Q: What is the target?

A: A DsrE family protein from Pseudomonadota, possibly just one domain of it. The binder is a nanobody.

Q: These are the starting sequences, each numbered sequentially, without antibody numbering.

Target: MGTAKTLVVLGRHDHTEAMRVAAGLTIFGHAVRLILMGGPVADTPENAVQAESLELADVEPETTVPDQGLPYLDTAALAAALATAEAVISL

Nanobody: DVQLVESGGGSVQAGGSLRLSCAASGKILSIYSMGWFRQAPGKEREGVAAGIGGIDIKYYADSVKGRFTVSLDNAENTVYLQMNSLKPEDTALYYCAARALTRDSSGRPKVEYYWGQGTQVTVSS

Here is the predicted structure of the unmutated complex.
């Protein structure tokens, strides 16, 4: 078993599913980045569960949406994140 | 109250095959992922293979690619590991692991990690 792979999950269309999948990918010890796009994450009980799951998995979500209280990625930073990924999963 | 129960371990000669299965039981709302780890004597535990619930994403350690196949039956909360072309270096205690959505004592949904007790696989030359 080599070093953990770096995976990027993009939350384009389904933020809840993207959070769920990102947390699940950590079971094998992957370095997982979750980048939420398209708009703010809805304030729902289900998304609160996903946020807690991400915290337990040591995944800090990032966003391309300004002023969301999450680490922000502009276009250049997003491009850099994608360039370093060994795989990208878009959801 | 969630339990993972492995089965299918045993002894085979090199080149043989075994199929492991692991069923998760208890009050499980959803399986996020399930997979297999192994630990040989004197070595650290290592990830072998895993699947993600509800989506066809699978991961394999480099040492088992092409020989092992993981599958996840999301409806039965069961993960399988088909091990073909077994080698003596595959000898280990194989553990099932899961990340699953359950309810805590107050009834709130929560994601937790679960581990099985392990099943021994022994491959002799």
């Amino acid at each position: 078993m080599g070093t953990a792979k770096t995976l990027v999950v993009l939350g384009r269309h389904d933020h809840t599913e993207a959070m769920r999948v990102a947390a699940g990918l950590t079971i094998f010890g992957h370095a997982v980045r979750l980048i939420l796009m398209g708009g703010p994450v809805a304030d729902t009980p289900e998304n609160a569960v996903q946020a807690e799951s991400l915290e337990l998995a040591d995944v800090e979500p990032e966003t391309t949406v300004p002023d969301q209280g999450l680490p922000y990625l502009d276009t250049a930073a997003l491009a850099a994140a994608l360039a370093t990924a060994e795989a990208v999963i878009s959801l | 109250d969630v339990q993972l129960v492995e089965s299918g371990g045993g002894s085979v000669q090199a080149g043989g095959s075994l199929r492991l299965s692991c069923a998760a039981s208890g009050k499980i709302l959803s399986i996020y992922s399930m997979g297999w780890f192994r630990q040989a004597p004197g070595k650290e535990r290592e990830g072998v293979a895993a699947g993600i619930g509800g989506i066809d994403i699978k991961y394999y350690a480099d040492s088992v690619k092409g020989r092992f196949t993981v599958s996840l039956d999301n409806a039965e909360n069961t993960v399988y590991l088909q091990m073909n072309s077994l080698k003596p270096e595959d000898t280990a205690l194989y553990y099932c692991a899961a990340r699953a959505l359950t309810r805590d004592s107050s009834g709130r949904p929560k994601v937790e990690y679960y581990w099985g007790q392990g099943t021994q696989v022994t491959v002799s030359s």

Where is the site?

A: Mainly on two helical stretches of the target, Glu17 to Phe28 and Val49 to Ala57. All structures and outcomes here come from computation, not from laboratory measurement.

Q: The first trial makes the nanobody substitutions Gly35→Phe in CDR1 and Pro109→Trp in CDR3. What happens?

A: The modelled interface deteriorates sharply. Gly35 only grazed target Ile27, and Pro109 lay against target Val49. With both rings added, no reliable pose emerges. Crowding is plausible, but either substitution could be responsible.

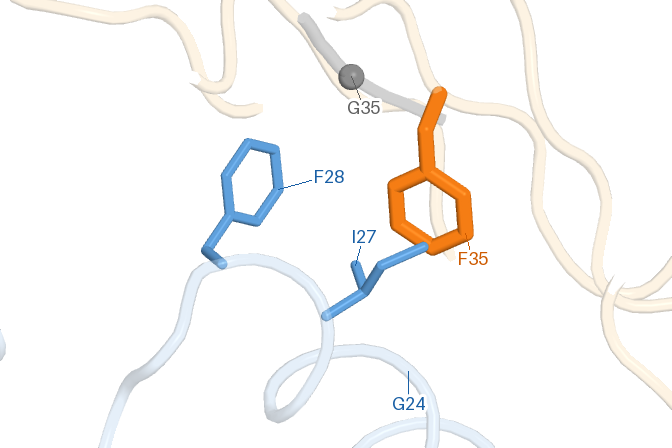
Gly35→Phe near Gly24, Ile27 and Phe28, with the old side chain gray, the new one orange and target residues blue. Throughout, dashed lines are the polar contacts of just the one model drawn; only those that persist from model to model count as bonds in the text.

Q: What about Gly53→Ala in CDR2?

A: Predicted binding is about unchanged. The hydrogen bond to target Arg20 uses the nanobody's backbone, so alanine keeps it. Small contacts shift elsewhere, and the starting design stays.

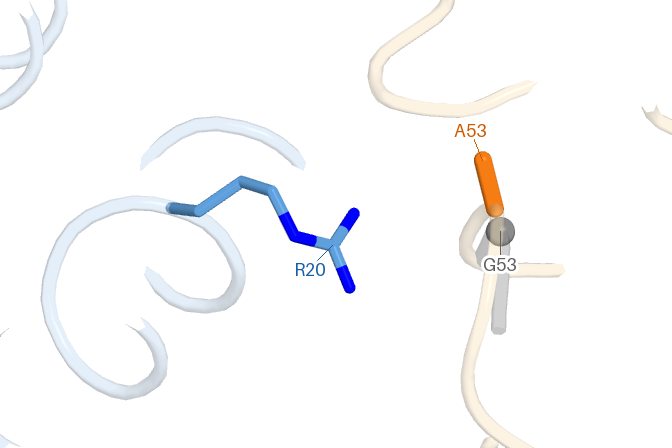
Gly53→Ala beside target Arg20.

Q: And Arg99→Phe with Lys110→Val, both in CDR3?

A: This is a better predicted binder and becomes the best design so far. Arg99 merely brushed the target, whereas phenylalanine packs against its Ala23, Gly24, Leu56 and Ala57, a nonpolar patch that probably suits a ring better than a charge. Val110 gives up lysine's salt bridge to target Glu52 and makes no lasting contact. The trial cannot separate the two effects.

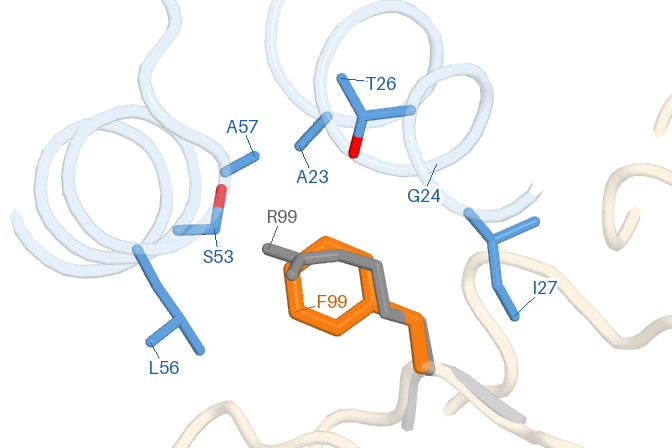
Arg99→Phe among target Ala23, Gly24, Leu56 and Ala57.

Q: How does Gly54→Gln in CDR2 fare?

A: It is predicted to bind far more weakly. Gly54 hardly met target Arg20, yet glutamine leaves no dependable pose. The contacts don't explain this; perhaps the loop relies on glycine's backbone freedom.

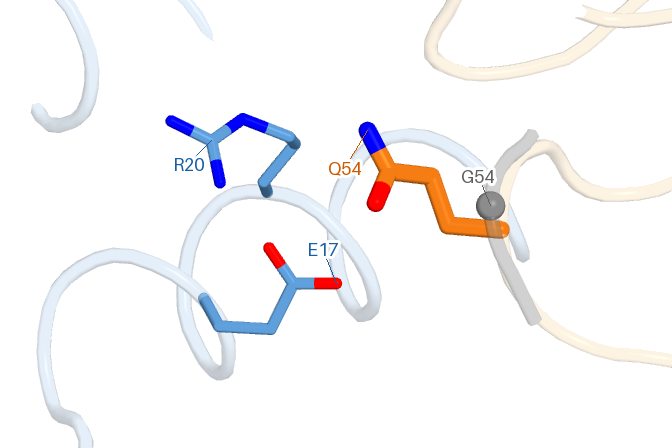
Gly54→Gln near target Glu17 and Arg20.

Q: What of Gly53→Pro in CDR2 with Tyr113→Arg in CDR3?

A: They come out about level in the prediction and are not kept. Proline preserves the backbone bond to target Arg20. Tyr113 hydrogen-bonded to target Thr26 and packed on Leu56; arginine instead bonds to the backbone of target Ile27, apparently a fair exchange.

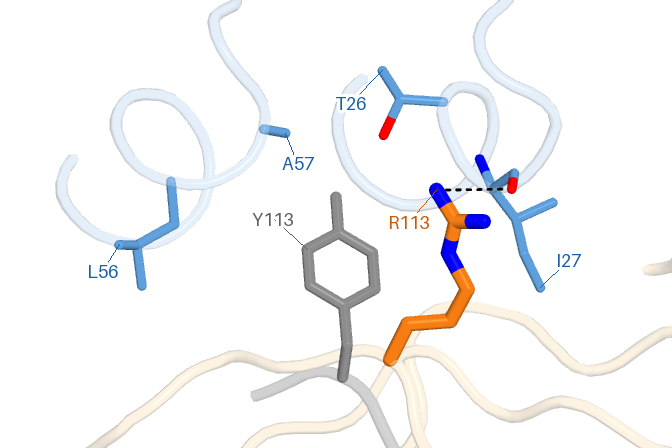
Tyr113→Arg near target Thr26, Ile27 and Leu56.

Q: Next is Ser33→Gln in CDR1 with Ala50→Val in CDR2.

A: The pair comes out behind in the prediction. Ser33 hydrogen-bonded to the backbone of target Gly24 and packed on Gly24 and Ile27. The longer glutamine bonds to target Arg20's backbone instead, while valine keeps alanine's contact with target Phe28. The pose moves, and nanobody Tyr32 loses its hold on target Arg20, Ala23 and Gln50, which may account for the decline.

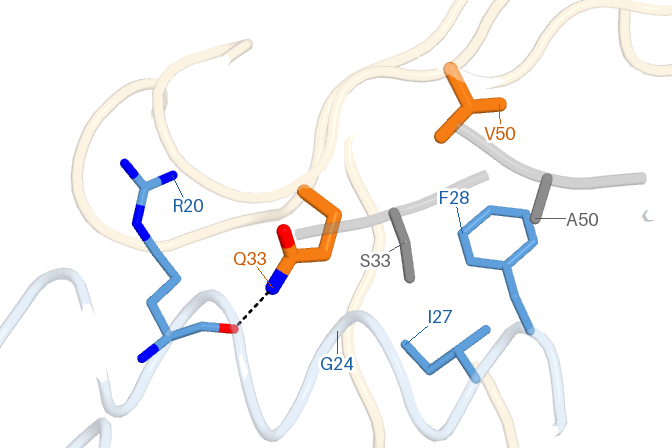
Ser33→Gln and Ala50→Val near target Arg20, Gly24, Ile27 and Phe28.

Q: What if Gly53→Ala is paired with Phe99→Leu?

A: The modelled interface improves, and both carry forward. Ala53 retains the bond to target Arg20. Leucine packs on target Ala23, covering less than phenylalanine did, while nanobody Tyr113 moves from target Leu56 to Ile27. Since Ala53 alone was neutral earlier, leucine may be responsible, though the contacts offer no clear reason.

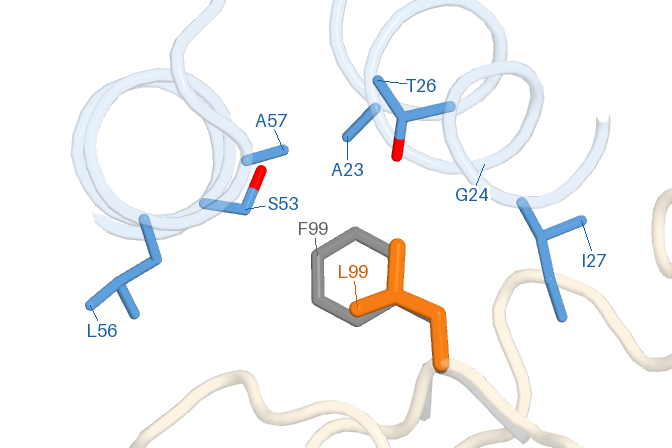
Phe99→Leu near target Ala23, Gly24, Ile27 and Leu56.

Q: And Val111→Phe in CDR3?

A: It is predicted to bind more tightly, giving a new best design so far. Valine reached only target Ser53; the ring also covers Ala23, Leu56 and Ala57, probably burying more nonpolar surface, including some that Phe99 once covered. Nanobody Tyr32 also gains a hydrogen bond to target Ser53.

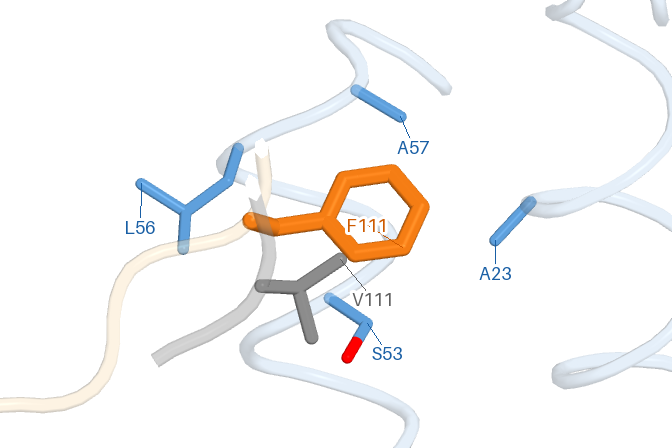
Val111→Phe against target Ala23, Ser53, Leu56 and Ala57.

Q: What do Gly35→Ser and Gly54→Trp do together?

A: They make a poorer predicted binder. Serine packs on target Ile27 and Phe28, but nanobody framework residue Phe37 loses its contact with Ile27. Tryptophan, like glycine, only skims target Arg20. Either could be the cause. A pose survives with Trp54, so bulk alone seems not to explain the earlier Gln54 result.

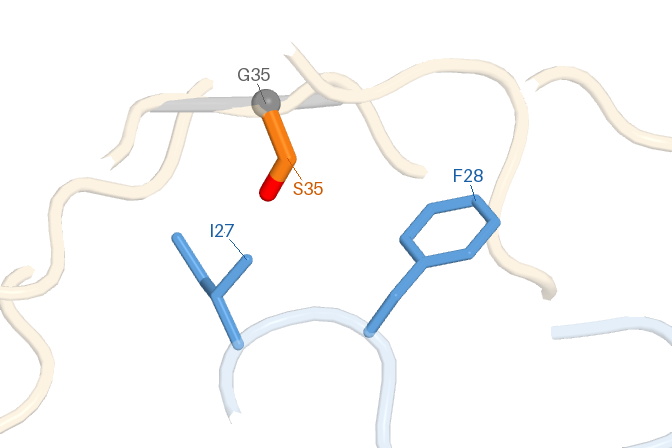
Gly35→Ser beside target Ile27 and Phe28.

Q: How about Ser33→Met with Leu99→Trp?

A: This variant falls far behind in the prediction. Methionine cannot make serine's side-chain hydrogen bond to target Gly24, and rests on Phe28 instead. Leu99 touched target Gly24, Thr26 and Ile27; tryptophan keeps only Ile27. The nanobody shifts and loses Ala53's bond to target Arg20, suggesting that one or both side chains are too large.

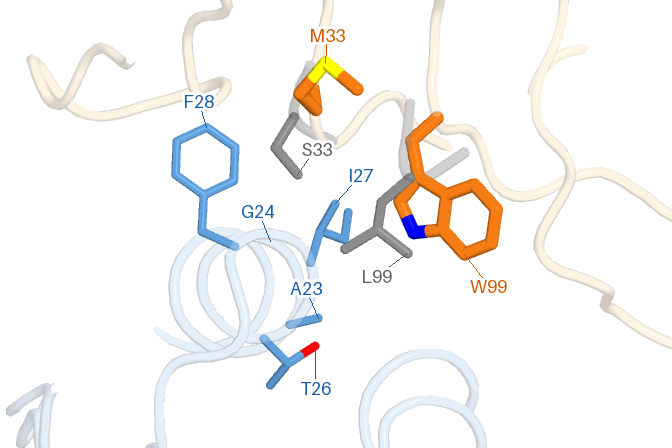
Leu99→Trp and Ser33→Met near target Gly24, Thr26, Ile27 and Phe28.

Q: And Tyr32→Leu with Ser33→Val in CDR1?

A: The result is a much poorer predicted binder. Tyr32 packed on target Arg20, Ala23, Gly24 and Ser53 and hydrogen-bonded to Gln50 and Ser53. In a displaced pose, leucine meets target Leu25, and valine meets Leu25 and Phe28. Neither has a hydroxyl, so the lost hydrogen bonds, including Ser33's, likely matter.

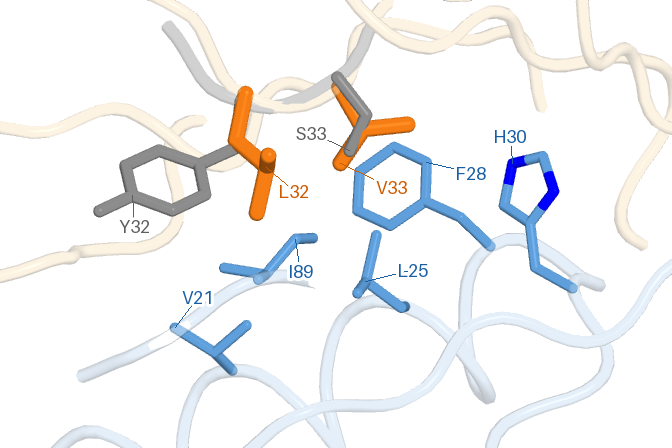
Tyr32→Leu and Ser33→Val near target Leu25 and Phe28, with the old binder laid onto the new pose.

Q: What does the reversal Val110→Lys do?

A: Predicted binding hardly moves, and valine stays. Neither residue holds a contact with the target, and the salt bridge to its Glu52 does not return. This suggests that the earlier paired gain came mainly from position 99.

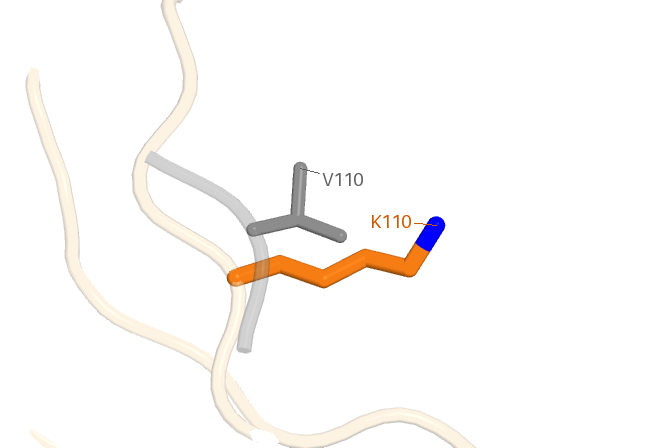
Val110→Lys, with no target residue close enough to draw.

Q: What about Tyr32→Trp with Tyr113→Asp?

A: The modelled interface deteriorates greatly, with no trustworthy pose. Tryptophan is bulkier and lacks the hydroxyl suited to target Gln50 and Ser53. Tyr113 bonded to target Thr26's backbone and packed on Ile27, which a short, charged aspartate would struggle to copy. Either loss might suffice.

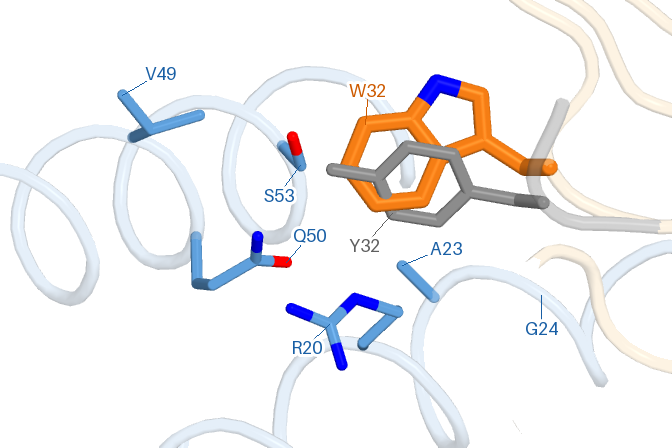
Tyr32→Trp near target Arg20, Ala23, Gln50 and Ser53.

Q: And Tyr59→Gly in CDR2 with Pro109→Leu in CDR3?

A: The pair comes out ahead in the prediction and is kept. Tyr59 packed on target Phe28 and His30, while glycine scarcely reaches Phe28. Leucine lies against target Glu52, as proline did. Nanobody Ala50 gains contact with target Ile27 as Leu99 loses it. The nanobody may settle more comfortably, but the contacts single out neither substitution.

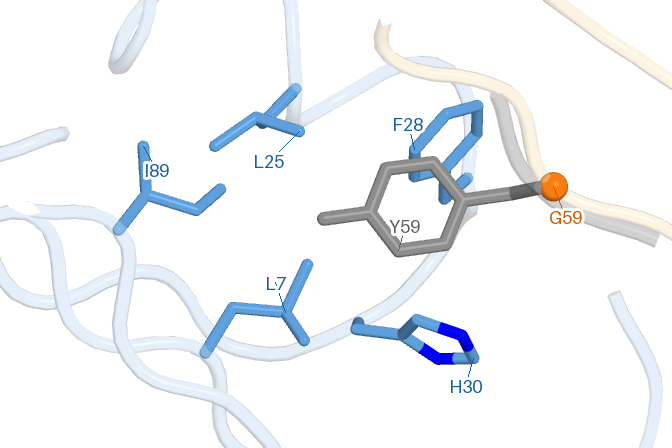
Tyr59→Gly near target Leu25, Phe28 and His30.

Q: How do Tyr32→Asn and Ser33→Tyr fare?

A: The variant is predicted to bind much more weakly, and no convincing pose is found. Asparagine probably cannot span the two target helices as Tyr32 did, while a ring at 33 may not fit where serine nestled against target Gly24 and Ile27.

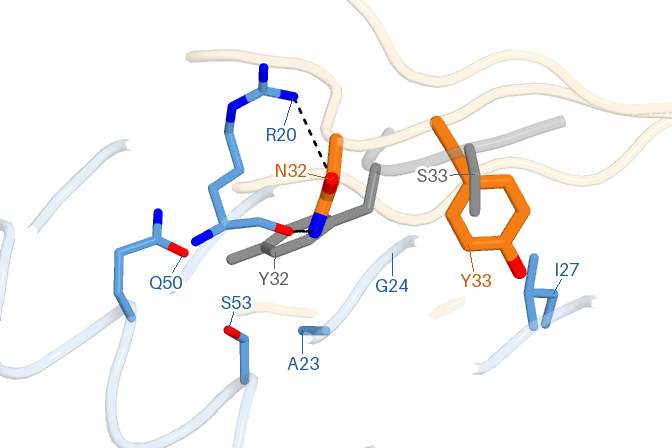
Tyr32→Asn and Ser33→Tyr near target Gly24, Ile27, Gln50 and Ser53.

Q: What about Gly35→Phe with Phe111→Ile?

A: It is a far poorer predicted binder, again without a reliable pose. Isoleucine removes the ring that covered target Ala23, Ser53, Leu56 and Ala57. Yet the smaller Val111 supported a pose, and both Phe35 variants lack one, so crowding near target Ile27 is the likelier cause.

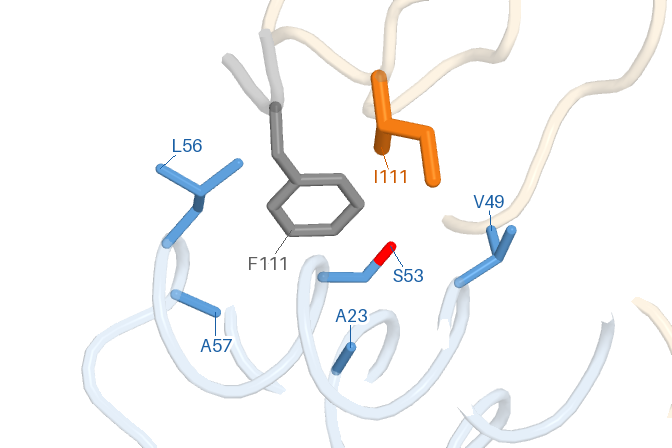
Phe111→Ile near target Ala23, Ser53, Leu56 and Ala57, with the variant laid onto the earlier design's pose.

Q: And Ile52→Phe in CDR2?

A: The modelled interface deteriorates. Isoleucine packed on target Gly24, Leu25 and Phe28. The ring trades Phe28 for Ile27, which nanobody Ala50 stops touching. Despite new contacts elsewhere, the branched side chain seems the better fit.

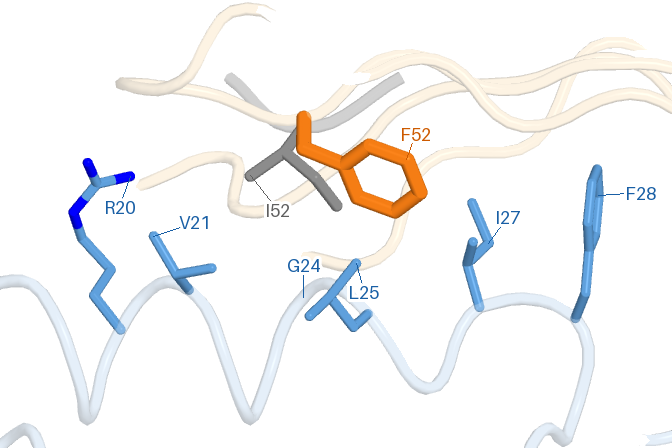
Ile52→Phe near target Gly24, Leu25, Ile27 and Phe28.

Q: Which design is best overall?

A: The one carrying Gly53→Ala, Tyr59→Gly, Arg99→Leu, Pro109→Leu, Lys110→Val and Val111→Phe. It is a far better predicted binder than the start, with a confidently modelled interface.

Final sequence: DVQLVESGGGSVQAGGSLRLSCAASGKILSIYSMGWFRQAPGKEREGVAAGIAGIDIKGYADSVKGRFTVSLDNAENTVYLQMNSLKPEDTALYYCAALALTRDSSGRLVFEYYWGQGTQVTVSS

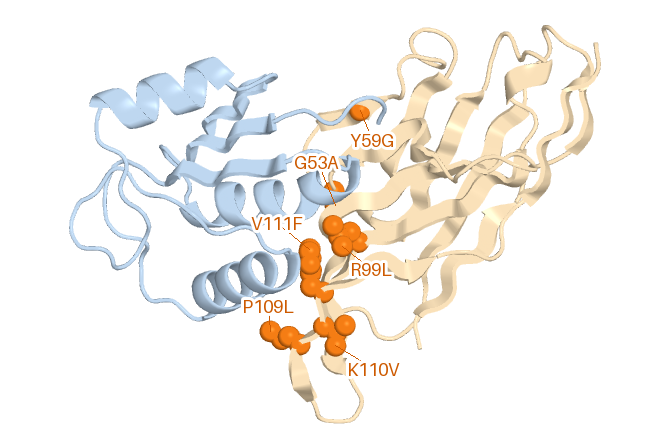
The final complex, with the target pale blue, the binder pale orange and side chains that differ from the start as orange spheres.

Q: What does this target want from a binder?

A: The predictions favor close nonpolar packing on the two helices, anchored by a few hydrogen bonds. In CDR1, Tyr32 supplies a ring for target Arg20 and Ala23 and a hydroxyl for Gln50 and Ser53, while small, polar Ser33 bonds to target Gly24's backbone. In CDR2, branched Ile52 fits target Leu25 and Phe28, and position 53 offers its backbone to target Arg20, whether glycine, alanine or proline.

In CDR3, they favor a medium-sized hydrophobic residue at 99, a phenyl ring at 111 over target Leu56 and Ala57, and a residue at 113 that can hydrogen-bond to the target backbone around Thr26 and Ile27. A ring at 59 and a charge at 110 appear dispensable.

They disfavor glutamine at 54 and phenylalanine at 52. Replacing Tyr32, enlarging Ser33 or Gly35, and putting tryptophan at 99 also look best avoided, though that evidence comes only from paired substitutions.